Q: What is the target, and where does the binder sit on it?

A: It is a bacterial PTS EIIB type-2 domain-containing protein, possibly just one domain of it. The binder, a nanobody, covers a largely hydrophobic patch of helix and loop with acidic residues at its edges. All structures and binding effects here come from computation rather than laboratory measurement.

Q: Here is the target sequence: MKILAVCGSGLGSSFMLEMNVQQILGELGVSGIEVEHSDLSSATPDSADLFIAAKDIAEGMGHLGEVIVIESIIDMDGLRAKLKEVLAQKGLL

And here is the starting nanobody: DVQLQESGGGSVQAGGSLTLSCTASGLISRIVYFGWYRQAPGKERELIATILDDGTTLYKDSVQGRFIITRDNTGDNTKSTVTLQMNRLKPEDTAVYYCNTVDRVTRKQTWGQGTRVTVSS

Here is the predicted structure of the unmutated complex.
């Protein structure tokens, strides 16, 4: 399974979102998930199985498939809750 | 490796201000962002502010408009200083404050030792 953290172009924000996802996966004890980062213009439906973005970026991601939407990349509580829910639904927890 | 050291903590009455500093040294050219976290008594550590390598700043809602993160980009490629200006402090801001960064290449997180802030009513 591959997760892609997506933010606006030219910013380190997608890297931070990737690191936040990695930290939460570590907290949850989940392994075997590849996490990468990208800007929105580089993301395609084939880029990952699951996408994560903040609300304003996610509005442009309707073509990519399954997207986890968070309020902000700094919102660790929101990200943790959404990841727990989706991973449990997929049987990865 | 990168080393981080926080300073500037102390005691202040509600409504007051403090400025925290975080000095990064070592292999700082690989740093992508800095984050400020805090851990209040009996609570988990929480991310409250971040500054990215392009200067973009983000804040948790609880501190938005009161806290200002800045980074000194002048001069020395062996050290970098990040500050957190904390204004209109409230008793609920009482915590140990940590700065944090990540090496872009190794993806290793580095944490400072923490600096205590106490806000009395």
């Amino acid at each position: 399974m591959k997760i892609l953290a997506v933010c606006g172009s030219g910013l380190g924000s997608s890297f931070m979102l990737e690191m936040n996802v990695q930290q939460i996966l570590g907290e949850l004890g989940v392994s075997g998930i590849e996490v990468e980062h990208s800007d929105l213009s580089s993301a395609t439906p084939d880029s990952a199985d699951l996408f994560i973005a903040a609300k304003d970026i996610a509005e442009g991601m309707g073509h990519l498939g399954e997207v986890i939407v968070i309020e902000s990349i700094i919102d660790m509580d929101g990200l943790r809750a959404k990841l727990k829910e989706v991973l449990a639904q997929k049987g990865l927890l | 490796d990168v080393q981080l050291q926080e300073s500037g903590g102390g005691s202040v009455q509600a409504g007051g201000s403090l400025t925290l500093s975080c000095t990064a040294s070592g292999l700082i050219s690989r740093i992508v962002y800095f984050g400020w976290y805090r851990q209040a008594p009996g609570k988990e550590r929480e991310l409250i502010a971040t500054i990215l390598d392009d200067g973009t700043t983000l804040y948790k809602d609880s501190v938005q408009g009161r806290f200002i993160i800045t980074r000194d980009n002048t001069g020395d490629n062996t050290k970098s200083t990040v500050t957190l200006q904390m204004n209109r402090l409230k008793p609920e801001d009482t915590a140990v404050y940590y700065c944090n960064t990540v090496d872009r290449v190794t993806r290793k997180q580095t944490w400072g030792q923490g600096t205590r802030v106490t806000v009395s009513s």

How do they meet?

A: Numbering runs sequentially along each chain, without an antibody scheme. The binder's CDR1 and CDR3 gather around target F15, while CDR2 and framework L47 cover the region of target M16 and I74. Binder R107 and K60 form salt bridges with target E18 and D77, respectively. Each variant is compared with the parent, the best design so far.

Q: What does R107K do in CDR3?

A: It is predicted to stabilize the complex, and this variant becomes the parent. Like arginine, lysine lays its hydrocarbon stem against target F15 and M19 and pairs its charge with E18. The contacts are the same, so they do not explain the gain.

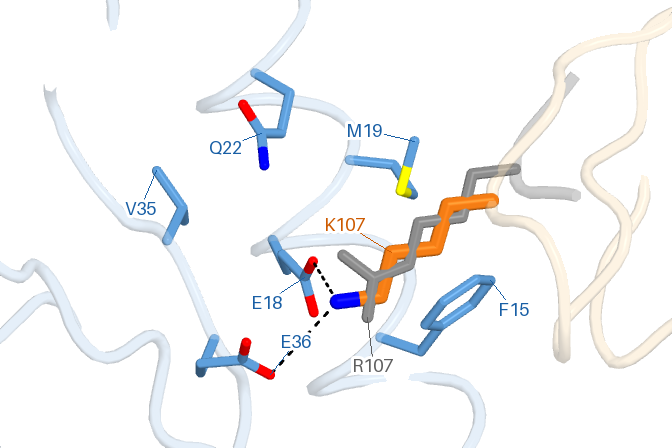
R107K beside target F15, E18 and M19, with the old side chain gray, the new one orange and target residues blue. In every panel, a dashed line is a polar contact in that particular model; the text goes by what most predictions agree on, which may be fewer bonds.

Q: And Y33F, in CDR1?

A: Removing the hydroxyl is predicted to destabilize the complex. The ring still touches target F15 and M16 and adds M19, which binder Q109 also reaches. However, binder L47 loses target M76, L52 loses G12 and V102 loses M19, suggesting that the interface settles into a poorer fit.

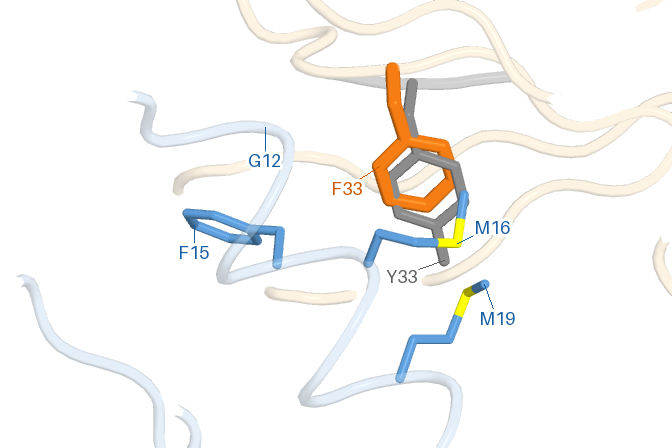
Y33F with target F15, M16 and M19.

Q: What about R104Q in CDR3?

A: Predicted stability is essentially unchanged, so the parent stays. Arginine touches target L11 in this parent, whereas glutamine touches F15. The positive charge appears dispensable here.

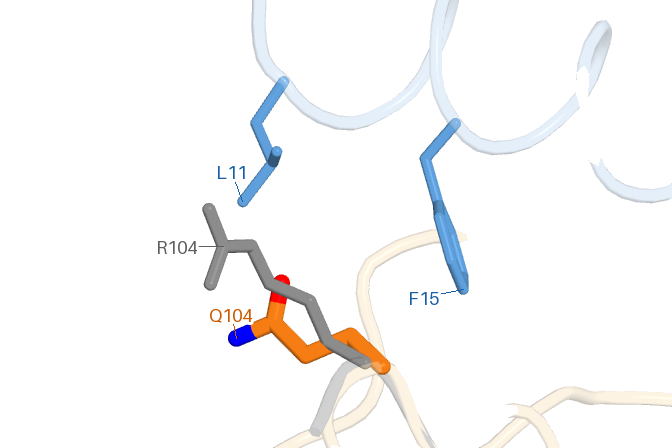
R104Q with target L11 and F15.

Q: How does V102M fare, in the same loop?

A: It is predicted to destabilize the complex greatly. Methionine keeps valine's contacts with target F15 and M19, but binder K107 loses M19 and L47 loses M76. New contacts, from binder Q109 to M19 and a hydrogen bond from D53 to the backbone of target G12, do not compensate. The longer side chain may crowd its neighbors.

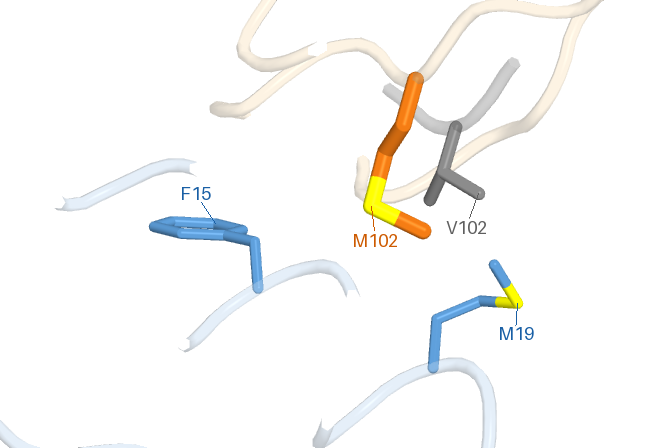
V102M with target F15 and M19.

Q: What happens with L58E in CDR2?

A: A large destabilization is predicted. Leucine rests against target I73 and I74, whereas the glutamate variant has no reliable placement on the target. A carboxylate is probably costly to bury against those isoleucines.

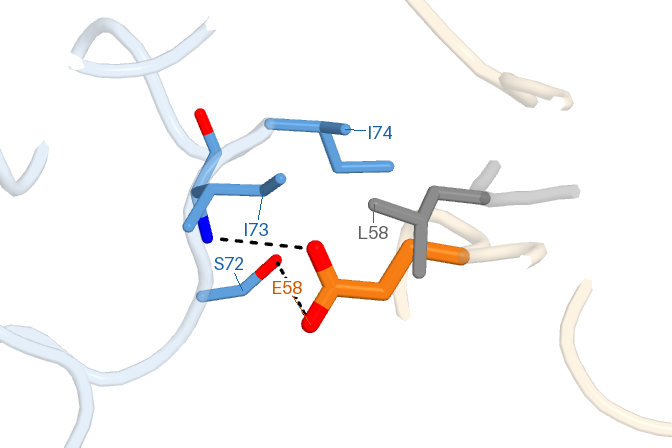
L58E with target S72, I73 and I74.

Q: What does K107A do?

A: This mutation is predicted to destabilize the complex strongly. Alanine still touches target F15 but loses both M19 and the salt bridge with E18. Elsewhere, binder L47 loses target M76, and binder E44 comes close to the like-charged target E27. Lost packing, lost charge pairing and repulsion could all contribute.

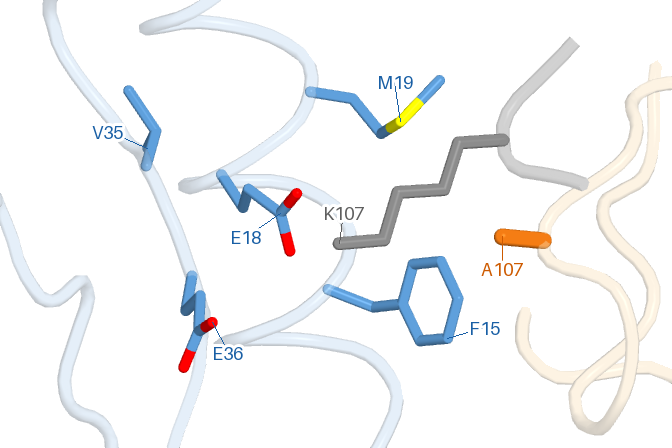
K107A with target F15, E18 and M19.

Q: And R104N?

A: The complex is predicted to be far less stable. Arginine's contact with target L11 gives way to a model with no dependable binding arrangement. Since glutamine is tolerated, lost charge is an unlikely cause; asparagine may be too short to cover this hydrophobic surface.

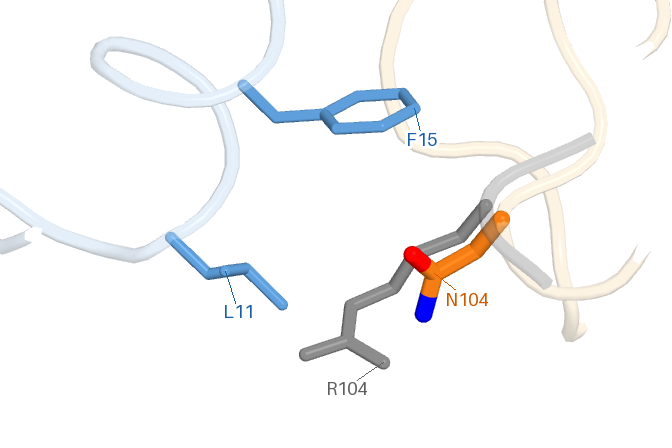
R104N laid onto the parent's pose, with target L11 and F15.

Q: How about Y33M?

A: Methionine is predicted to destabilize the complex severely. Tyrosine lies against target F15 and M16, and without it the nanobody's position becomes uncertain. A flexible hydrophobic chain apparently cannot stand in for the flat, rigid ring.

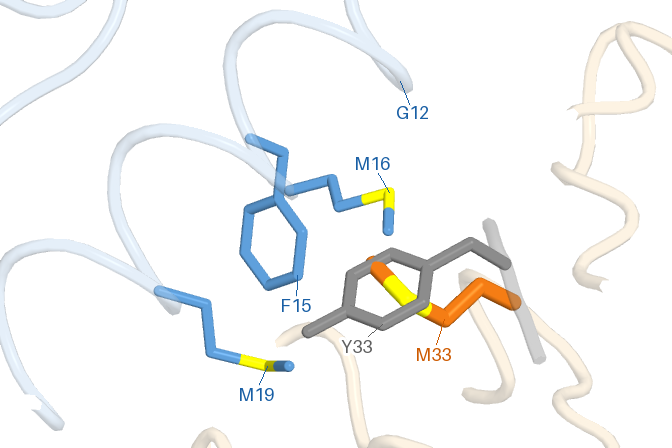
Y33M with target F15, M16 and M19.

Q: What comes of L58R?

A: It too is predicted to destabilize the complex greatly. Leucine's contacts with target I73 and I74 are replaced by no trustworthy docking. With both charges faring badly, the likely requirement is a nonpolar partner for the isoleucines.

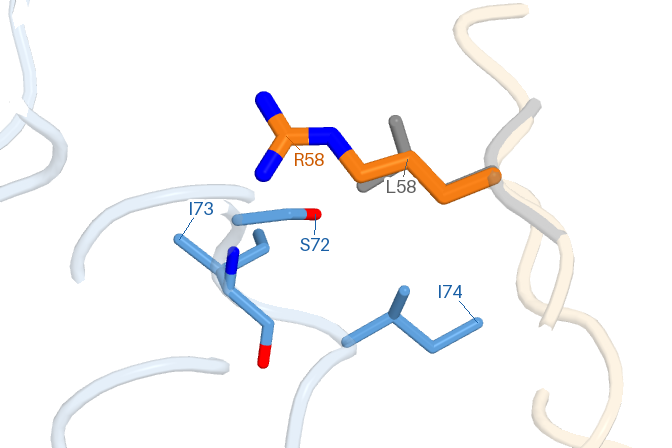
L58R laid onto the parent's pose, with target I73 and I74.

Q: And K107V?

A: Valine is predicted to destabilize the complex, though less than alanine. It likewise keeps target F15, loses M19 and E18, and leaves binder E44 near target E27. Binder L52 also loses target G12, while Y37 gains a hydrogen bond to target N20 and Q109 reaches M19. These additions may soften the cost of a short side chain.

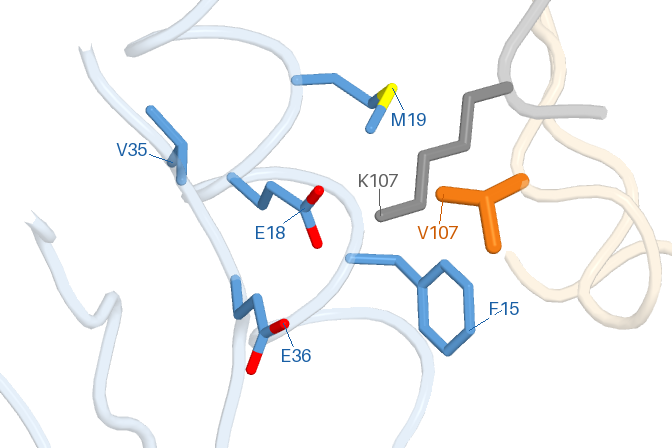
K107V with target F15, E18 and M19.

Q: What does T50N do in CDR2?

A: The prediction is a sharply destabilized complex. Threonine nestles against target M16 and I74, but the asparagine variant cannot be placed with confidence. Trading a branched, methyl-bearing side chain for an amide probably puts too much polarity on a greasy surface.

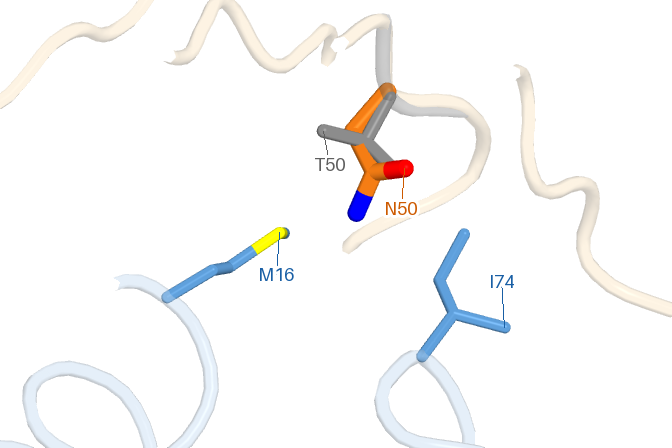
T50N laid onto the parent's pose, with target M16 and I74.

Q: What about V32L in CDR1?

A: Leucine is predicted to stabilize the complex, and it joins K107 in the new parent. It keeps valine's contacts with target G12 and F15 and extends to L11. The added reach plausibly buries more hydrophobic surface.

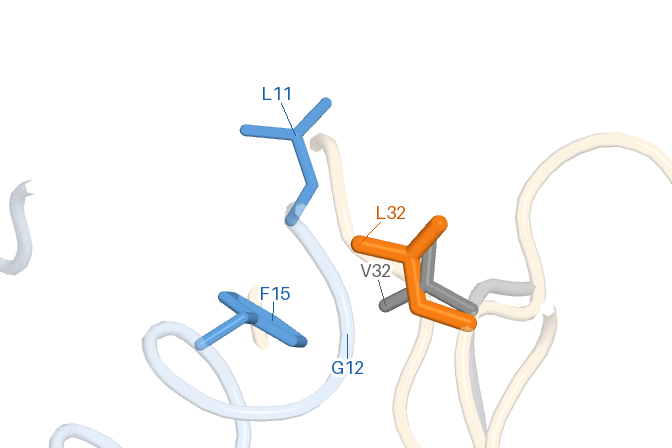
V32L with target L11, G12 and F15.

Q: And I28T, also in CDR1?

A: No real change in stability is predicted, and the mutation is not kept. Neither residue makes lasting contact with the target. Elsewhere, binder R104 gains packing and a hydrogen bond with target H37 while binder T50 loses I74, with no evident net benefit.

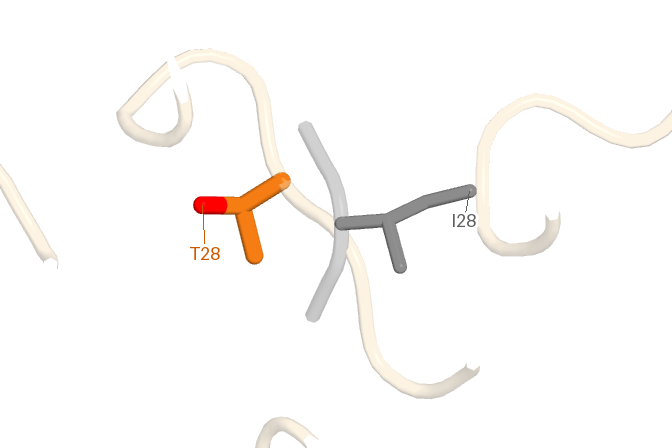
I28T with the parent laid onto the variant's pose and no target residue near enough to draw.

Q: How does R104Y fare?

A: It is predicted to stabilize the complex and is carried into the parent. Arginine touches only target F15 at this stage; tyrosine lies against L11, F15 and H37 and hydrogen-bonds to H37. A ring with a polar tip seems well suited to this spot, where hydrophobic side chains adjoin a histidine.

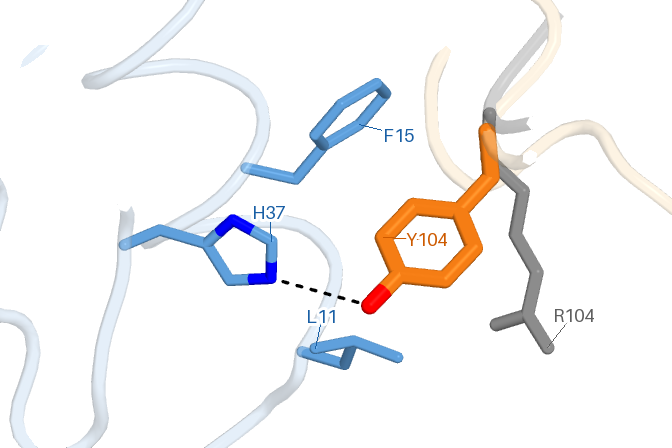
R104Y with target L11, F15 and H37.

Q: What happens with K107H?

A: The complex is predicted to be about as stable as before, so lysine stays. Histidine loses the salt bridge with target E18 but keeps F15 and M19. Since alanine and valine both lose M19, reaching it may matter more than the charge, although those variants come from an earlier parent.

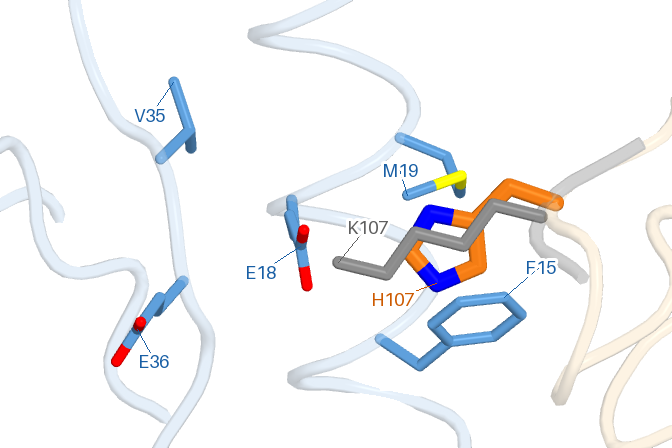
K107H with target F15, E18 and M19.

Q: What does I28T do now that the parent has Y104?

A: Again it is predicted to leave stability about the same, and it is not adopted. Both isoleucine and threonine stay clear of steady target contact, which fits a position outside the interface.

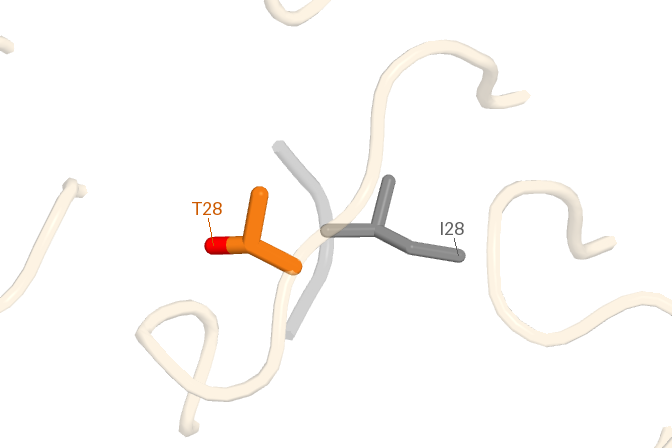
I28T with no target residue near enough to draw.

Q: And Y33D?

A: Aspartate is predicted to destabilize the complex heavily. Tyrosine's contacts with target F15 and M16 give way to no credible bound arrangement. A short, charged side chain probably leaves a gap and is hard to bury there.

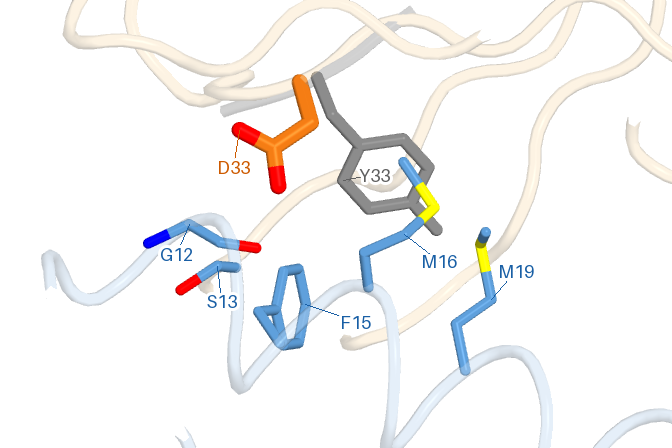
Y33D with target F15, M16 and M19.

Q: Which design is best overall?

A: V32L/R104Y/R107K, which is predicted to form a far more stable complex than the starting design, with a confidently modelled interface.

Its sequence is: DVQLQESGGGSVQAGGSLTLSCTASGLISRILYFGWYRQAPGKERELIATILDDGTTLYKDSVQGRFIITRDNTGDNTKSTVTLQMNRLKPEDTAVYYCNTVDYVTKKQTWGQGTRVTVSS

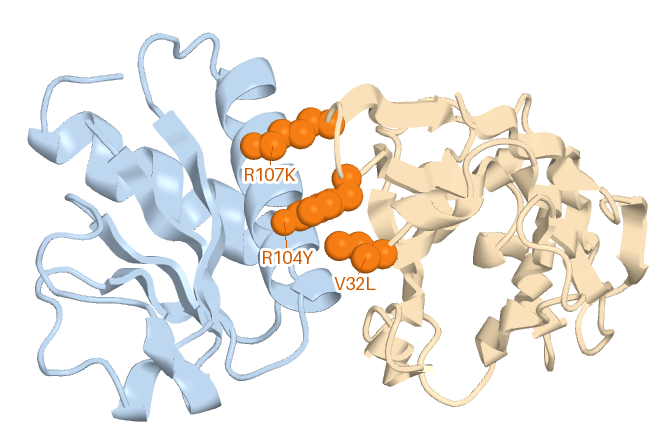
The final complex, with the target pale blue, the binder pale orange and the side chains that differ from the start as orange spheres.

Q: What does this target want from a binder?

A: The predictions favor close hydrophobic coverage of target F15 and its neighbors. On the binder, that means leucine at 32 to reach L11, tyrosine at 33 against F15 and M16, compact valine at 102, and tyrosine at 104 to cover L11 and hydrogen-bond to H37. Position 107 does best with a side chain that reaches target M19: lysine, which also pairs with E18, or histidine.

Around target M16, I73 and I74, the predictions favor keeping binder T50 and L58. Binder L47, L52 and K60 also make contacts, but no variant tests them. They disfavor charge at 58, asparagine at 50 or 104, methionine at 102, short side chains at 107, and phenylalanine, methionine or aspartate in place of Y33.